# A helical minibinder against a diguanylate cyclase

The starting design is a 73-residue minibinder that rests its first and third helices against a diguanylate cyclase from Pseudomonadota. All structures and effects here are computed rather than measured, with each effect drawn from a comparison of predicted interfaces.

Target sequence: MSELFKWSPAFLTHLAEVDAQHRRLVDLINHLGSLLTEGQNVSPAEIDDARSALIAYGNTHFLDEETMFTSVGVDARHVEFHRAEHQSFIDELQGLGWTETANLAERERTVRREVSYLVNWLAYHILGVDQAMARQVRMIERGLDPREAFDADLAQRQSEVSTEPLLVALNGLLATLSERNRELAAVNRTLEQRVIERTAELERANARLHILTYEDELTGLPNRRHAVAALEALWKEARRDGTPLSVLLLDADRFKGVNDTFGHAEGDAVLKALGQRLRDSVRTSDIVCRLGGDEFLVICPRSDRAGAAHVAGKVIASRRAHINAAGQECWSGAVSVGVAEVEPDMRSAEDVLKAADRALYAAKRSGGDRVA

Starting design: SERAAIDRMLASLQRIKDNPDDIEEIFAATRDFAEAAKGLSAEDREKHTTLLRNRLKYYLSPEYDDRIDRVFQ

Structure prediction before any mutation:
Amino acid sequence: MSELFKWSPAFLTHLAEVDAQHRRLVDLINHLGSLLTEGQNVSPAEIDDARSALIAYGNTHFLDEETMFTSVGVDARHVEFHRAEHQSFIDELQGLGWTETANLAERERTVRREVSYLVNWLAYHILGVDQAMARQVRMIERGLDPREAFDADLAQRQSEVSTEPLLVALNGLLATLSERNRELAAVNRTLEQRVIERTAELERANARLHILTYEDELTGLPNRRHAVAALEALWKEARRDGTPLSVLLLDADRFKGVNDTFGHAEGDAVLKALGQRLRDSVRTSDIVCRLGGDEFLVICPRSDRAGAAHVAGKVIASRRAHINAAGQECWSGAVSVGVAEVEPDMRSAEDVLKAADRALYAAKRSGGDRVA
Amino acid sequence: SERAAIDRMLASLQRIKDNPDDIEEIFAATRDFAEAAKGLSAEDREKHTTLLRNRLKYYLSPEYDDRIDRVFQ
């Protein structure tokens, strides 16, 4: 549908084989361009294959042209200039934004720049040096000496109203804009890399701040700050939706004795074991927190007192003694649990914690290892 | 004259070359180029306006393609 190189009779050299090869080059350019403009995902292999086919045919075409004008005997001045233009094309194509990247968007941009360069270059080359060659070949075939054919072609071009300065200026503009595009592409690649690196650094720093601010360093559980913030948020939600909210407040029975008898390293192990036990006993929606010391909080969203008491019962039933490396029982596994549900007359999250604390105290007074 | 048209076209190309980051200047110079090209033969006009159009599409992002085409209509 959209043709990047619009062929017209103005591009004819009137050398049949040259014109056929030029039309083939145009077909290859337009094919590559169509892969970029159809608005569908085209595989990188299809783009690479089309690009490789164009480069391979271009090399064949240049060799065929060079063989032809050498065999006809075209003047060396034209031959040297014409070969240099062919080599300049090859060099530029190899240097144009080639990148080894899996990024489809960057690959498409690179190929689009290459195709645009090819269209510009081919039009200039055909209208300039190829047509000059073709005029000289016809003169030589009619019997002119090659030097005379070159001189006659040059004189004819000089005697016409001169648009040659426009071709020179347009070619110089192409060179300038190519260089600017390469500079911009290099800057964009650098900026893209910096964005990726800075984003990764920001994500890591944010994760570290979260751990430092909201996690208990011993157990990895949410700390007191997190627990208070979470409970306040869930309290507001529960009041808005009319849904129940309950908490469990608990501690390890006789924990001070563990520290006093076996040292703080063993006490730390008990706290880690209790934290894991709580995590294993609750639903995914429940939040297990360590408030400090041997005190833990479980927040049970959308749970009434009976639901929270069921969780507490699971915690009690999962009792497991802690045995140290020497085979000594350091802690029986007994915990006391206070359960409280948010009531309509409570004014803050602190009120439900106070209710749970009173229940915890009652459990301890009743001998521990129980729910109140 | 045709020579005067060529001189104005050359000046317009130099303006683009000197102002590669100034989109509005690029388009102003391109309009001046296209207007001056009316002083050339139809063949030379089509030849050189086609070359400049293609160079601008090479350099500028694709969002400018319709605007470029409108200059040369």

Binder helix 1 lays Ile6, Met9, Leu10, Leu13 and Ile16 along a leucine-rich target helix that carries Leu166, Leu170 and Leu173. Binder helix 3 covers the same helix and reaches across to a second one, bearing target Ser116, Asn120, Ala123 and Leu127. In the loop after helix 1, binder Asp21 forms a salt bridge with target Arg180.

## Helix 3 against the leucine-rich helix

The first mutation, Leu52Ile, is predicted to be damaging relative to the starting design. Binder Leu52 sits against target Leu170, and with isoleucine the complex can no longer be modelled reliably. Isoleucine is equally hydrophobic but branches next to the backbone, which may suit both the helix and this contact less well.

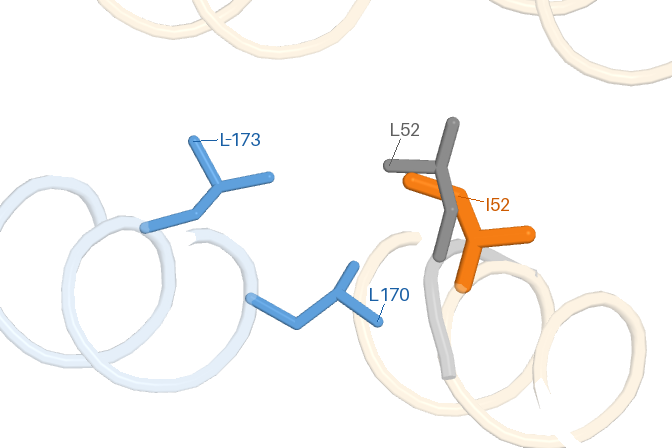
Leu52Ile beside target Leu170 and Leu173, with the old side chain in gray, the new one in orange and target residues in blue. These views use one predicted model apiece and draw its polar contacts as dashes; the text goes by what most predictions agree on, which may be fewer bonds.

Tyr58His is predicted to be tolerated, with no clear gain, so the starting design stays. The tyrosine, late in helix 3, touches target Arg113, Ser116, Leu174 and Ser178. Histidine keeps only Ser116 from that set, but hydrogen-bonds to it and also reaches target Leu4, which may make up for the lost packing.

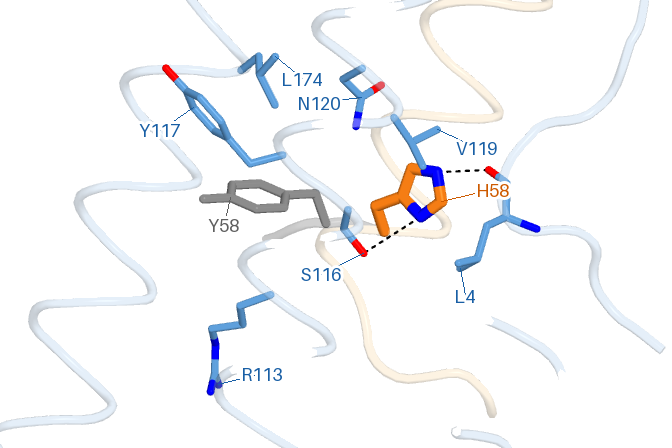
Tyr58His among target residues including Leu4, Arg113, Ser116 and Leu174.

At the next position, the prediction for Tyr59Leu is damaging. Binder Tyr59 lies against target Leu177, Arg180 and Asn181, whereas the leucine design has no dependable placement. A broad aromatic ring probably covers this partly polar surface better than a shorter aliphatic group.

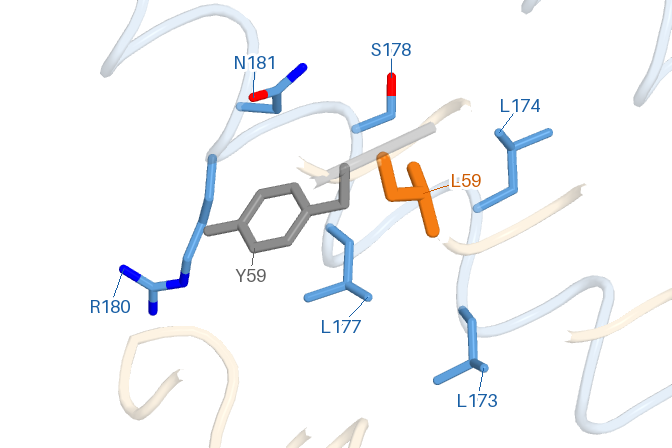
Tyr59Leu with nearby target residues, including Leu177, Arg180 and Asn181.

## Helix 2 and the contact face of helix 3

Ile23Val, in helix 2, is predicted to be advantageous and gives the best design so far. Neither side chain makes a lasting contact with the target. Elsewhere, binder Pro62 gains a contact with target Arg112, and binder Lys17 loses one with target Leu173. The smaller residue may let the helices settle differently, but the contacts do not establish a cause.

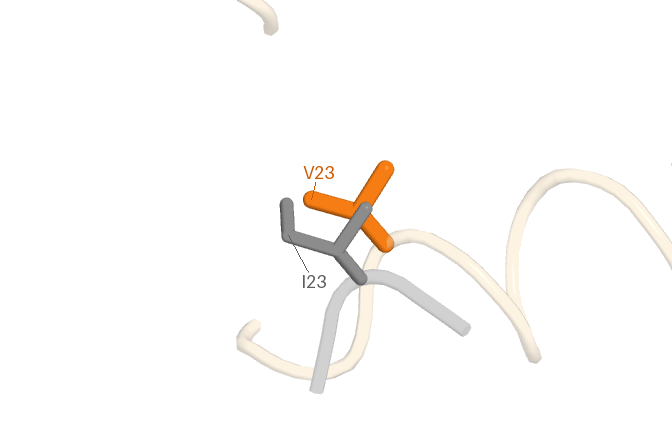
Ile23Val, with no target residue close enough to be drawn.

On this Val23 background, Tyr58Met is predicted to be tolerated and is not kept. Here the tyrosine touches target Ser116, Tyr117 and Leu174 and hydrogen-bonds to Ser178, while methionine meets only Ser116. Backbone hydrogen bonds from binder Asn54 and Arg55 to target Asn120 also disappear, although binder Glu46 gains a contact with target Ser8. Together with the histidine design, this suggests that Tyr58 matters less than its broad footprint implies.

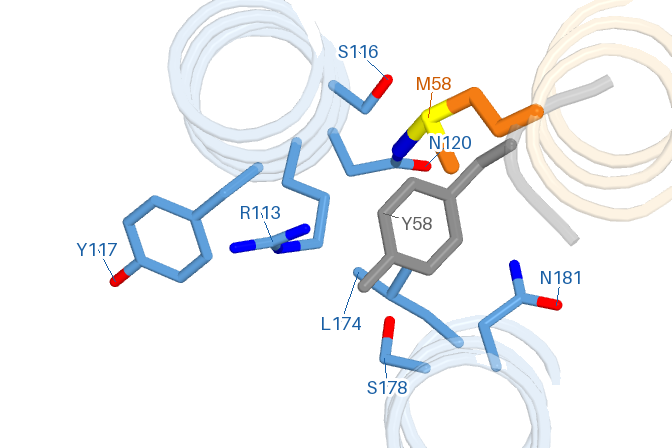
Tyr58Met with surrounding target residues, including Ser116, Tyr117, Leu174 and Ser178.

Leu52Tyr comes out as damaging in the prediction. The leucine rests on target Leu170, and the tyrosine design cannot be placed with confidence. Since both an isomer of leucine and a larger ring fare worse, this site seems to select for shape.

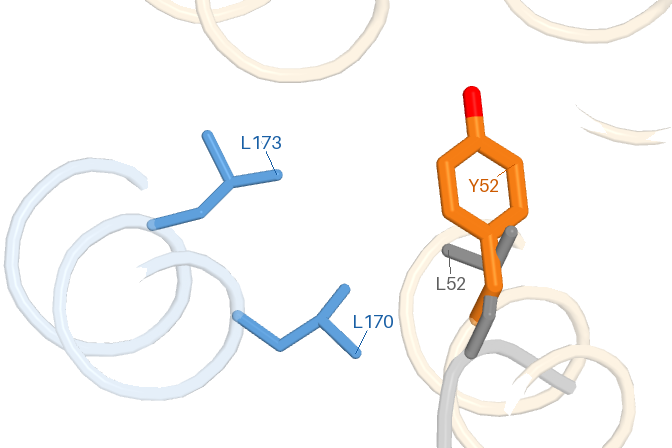
Leu52Tyr next to target Leu170 and Leu173.

## The two ends of helix 1

Arg3Tyr is predicted to be severely damaging. In the best design so far, binder Arg3 forms a salt bridge with Glu160 in a target loop. Tyrosine cannot supply the positive charge, and no reliable complex emerges. The ion pair plausibly anchors this end of the helix.

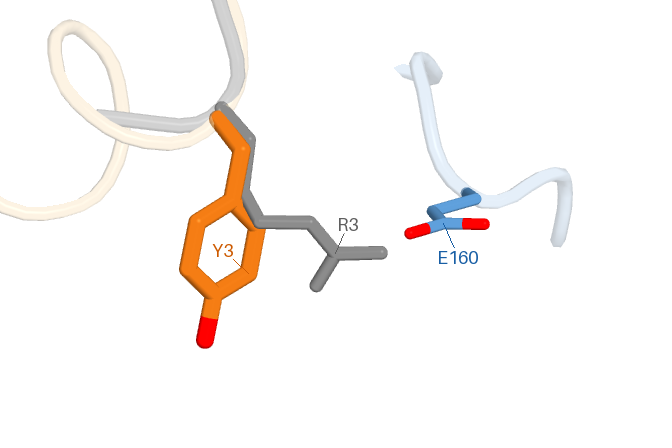
Arg3Tyr near target Glu160, with the variant laid onto the earlier design's pose.

At the other end of the helix, a damaging effect is predicted for Lys17Trp. The lysine leans on target Thr176, while the tryptophan design's position is too uncertain to read contacts from. A rigid, bulky ring may fit poorly where a slender, flexible chain lies comfortably.

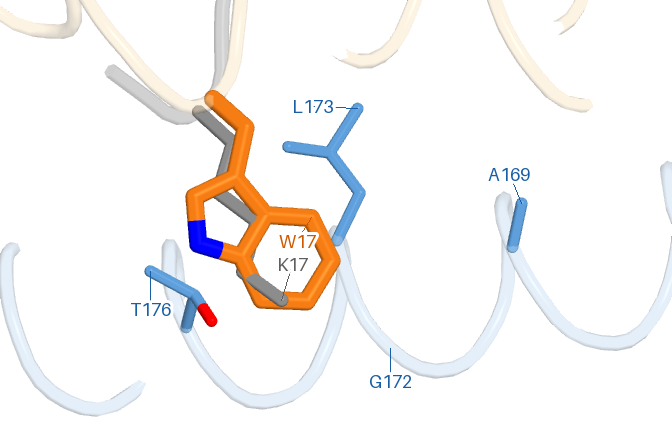
Lys17Trp facing target Ala169, Gly172, Leu173 and Thr176.

## The loops and the early turns of helix 3

Ser61Asp, in the loop after helix 3, is predicted to be strongly advantageous and joins Val23 in the best design so far. Neither serine nor aspartate holds a steady contact with the target. Nearby, binder Tyr58 gains packing against target Leu177 and Asn181, while binder Asn54 loses its contact with target Val119. Aspartate may reshape the loop and the adjoining helix end, though the contacts alone do not explain so large an effect.

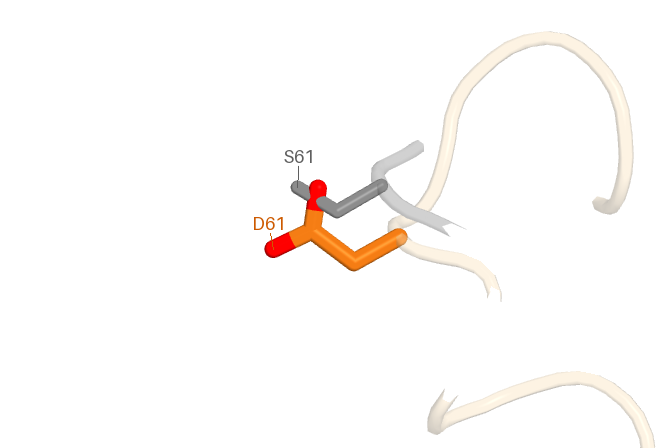
Ser61Asp, with no target residue within drawing range.

The Lys47Met mutation in helix 3 is predicted to be damaging. Both side chains touch target Leu127, but the methionine design loses the salt bridge from binder Arg3 to target Glu160, along with contacts from binder Leu51 to target Ala123 and binder Tyr58 to target Asn181. Methionine resembles the lysine stem without its charged tip, so that tip may help to position the binder.

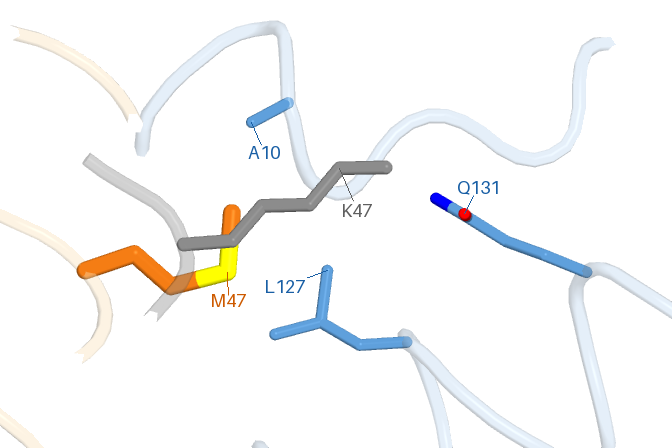
Lys47Met beside target Ala10, Leu127 and Gln131.

One residue earlier, Glu46Leu is also predicted to be damaging. The glutamate only grazes target Ser8 and Ala10, and leucine makes firmer contact with Ser8. However, the binder loses the Arg3 salt bridge, the packing of Leu51 on target Ala123 and the backbone hydrogen bond from Arg55 to target Asn120. A local gain can come with losses across the interface.

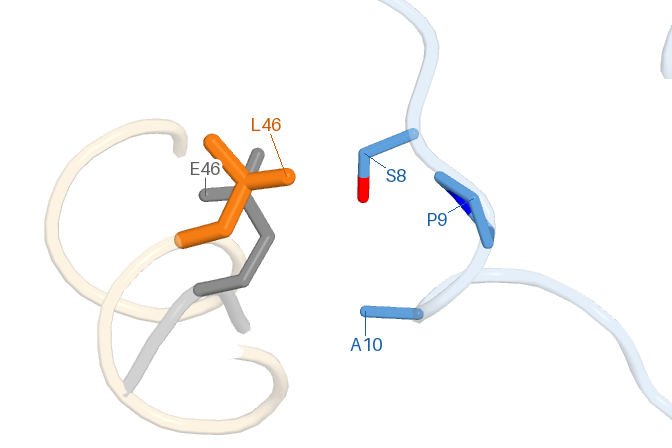
Glu46Leu near target Ser8, Pro9 and Ala10.

For Glu46Gln, the predicted effect is again damaging. Glutamine makes no persistent target contact, the Arg3 salt bridge is lost, and binder Tyr58 no longer touches target Leu177 or Asn181. Glutamine keeps roughly the shape of glutamate, so the two mutations at this position together suggest that the negative charge is useful.

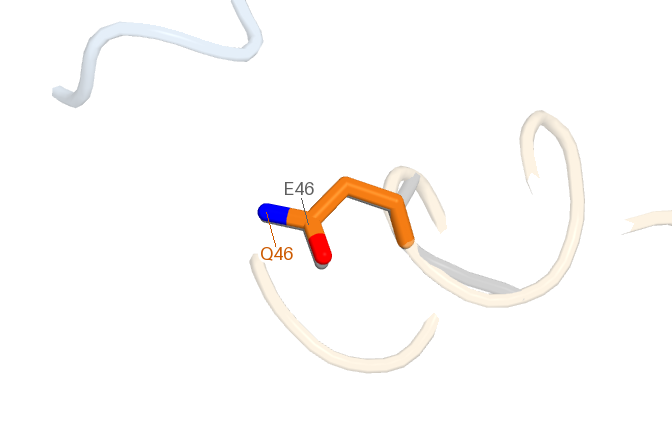
Glu46Gln, with the old binder laid onto the new pose and no target residue near enough to be drawn.

Pro20Leu, in the loop after helix 1, is predicted to be advantageous and is carried forward. Proline scarcely reaches target Arg180, whereas leucine lies against both Arg180 and Leu177. It probably extends the hydrophobic cover along the leucine-rich helix, outweighing the lost packing of binder Arg55 on target Asn120 and binder Tyr59 on target Asn181.

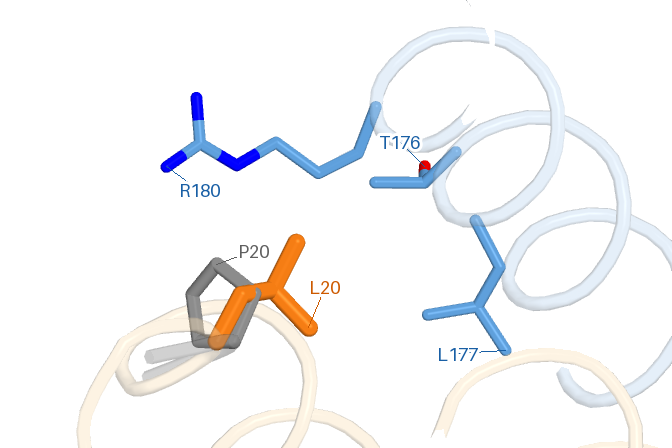
Pro20Leu alongside target Thr176, Leu177 and Arg180.

## Helix 3 between the target helices

An advantageous effect is predicted for Asn54Leu, which enters the best design so far. In this comparison, both residues touch target Val119 and hydrogen-bond through their backbone to target Asn120, while binder Tyr58 loses its hydrogen bond to target Ser178. No new partner explains the gain. Leucine may simply be a better neighbour for valine, and it generally favors a helix more than asparagine does.

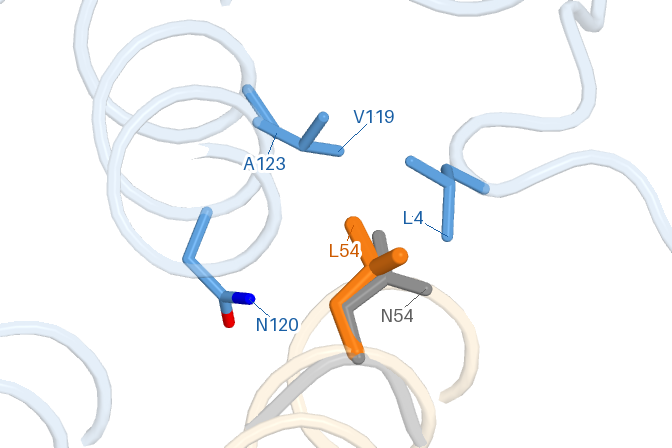
Asn54Leu near target Leu4, Val119, Asn120 and Ala123.

His48Tyr is predicted to be tolerated, leaving the best design so far unchanged. Histidine sits against target Thr163, Leu166 and Leu170. Tyrosine keeps these partners, adds Leu167 and hydrogen-bonds to Thr163. Those gains may be offset as binder Asp44 loses contact with target Thr163 and binder Lys17 with target Leu173.

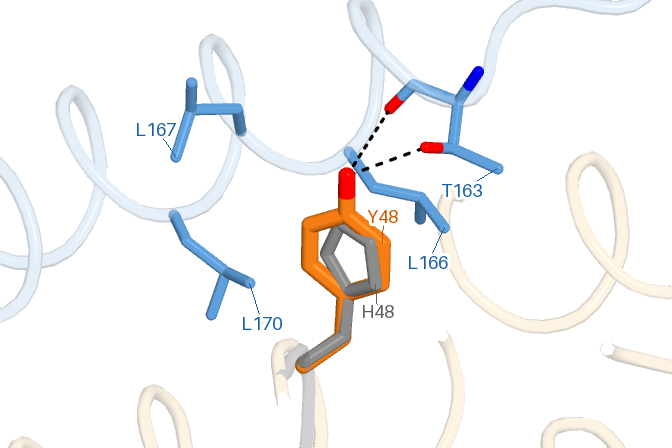
His48Tyr against target Thr163, Leu166, Leu167 and Leu170.

Lys47Arg is likewise tolerated in the prediction and is not adopted. The lysine now touches target Ala10 and Leu127 and hydrogen-bonds to target Gln131. Arginine gives up Ala10, keeps the others and adds a hydrogen bond to the Leu127 backbone, but it also approaches the like charge of target Arg135. Set beside the methionine design, this suggests a preference for a long, positively charged side chain.

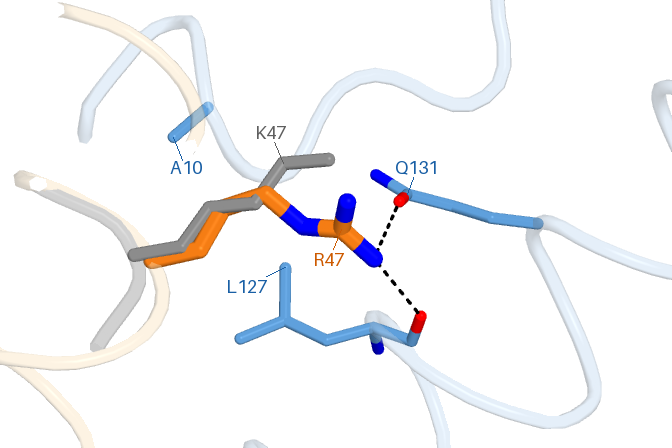
Lys47Arg next to target Ala10, Leu127 and Gln131.

## The whole interface

The best design overall combines Pro20Leu, Ile23Val, Asn54Leu and Ser61Asp, a set predicted to be strongly advantageous over the starting design, and its interface is modelled with confidence.

Final design: SERAAIDRMLASLQRIKDNLDDVEEIFAATRDFAEAAKGLSAEDREKHTTLLRLRLKYYLDPEYDDRIDRVFQ

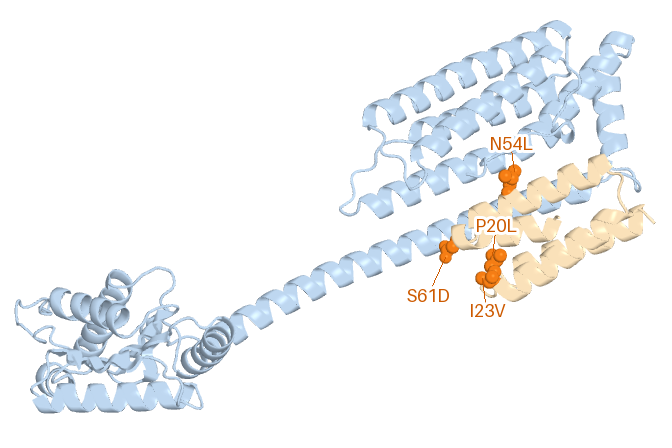
The whole final complex, with the target in pale blue, the binder in pale orange and the side chains that differ from the start as orange spheres.

The predictions favor a binder that covers target Leu166, Leu170, Leu173 and Leu177 with a continuous hydrophobic face. Binder Ile6, Met9, Leu10, Leu13, Ile16 and Leu51 supply much of it, and Arg55 hydrogen-bonds to both target helices, although none of these is varied here. Among the binder positions that are varied, the predictions favor leucine at 20, 52 and 54 and tyrosine at 59. Position 48 accepts histidine or tyrosine, and position 58 accepts tyrosine, histidine or methionine in the backgrounds tried.

Around that face, they favor charged binder residues: Arg3 opposite target Glu160, lysine at 17, glutamate at 46, and lysine or arginine at 47. Away from direct contact, they prefer Val23 and especially Asp61. The changes to avoid are trading those edge charges for neutral or bulky hydrophobic groups, altering the shape of Leu52, and replacing the ring of Tyr59 with leucine.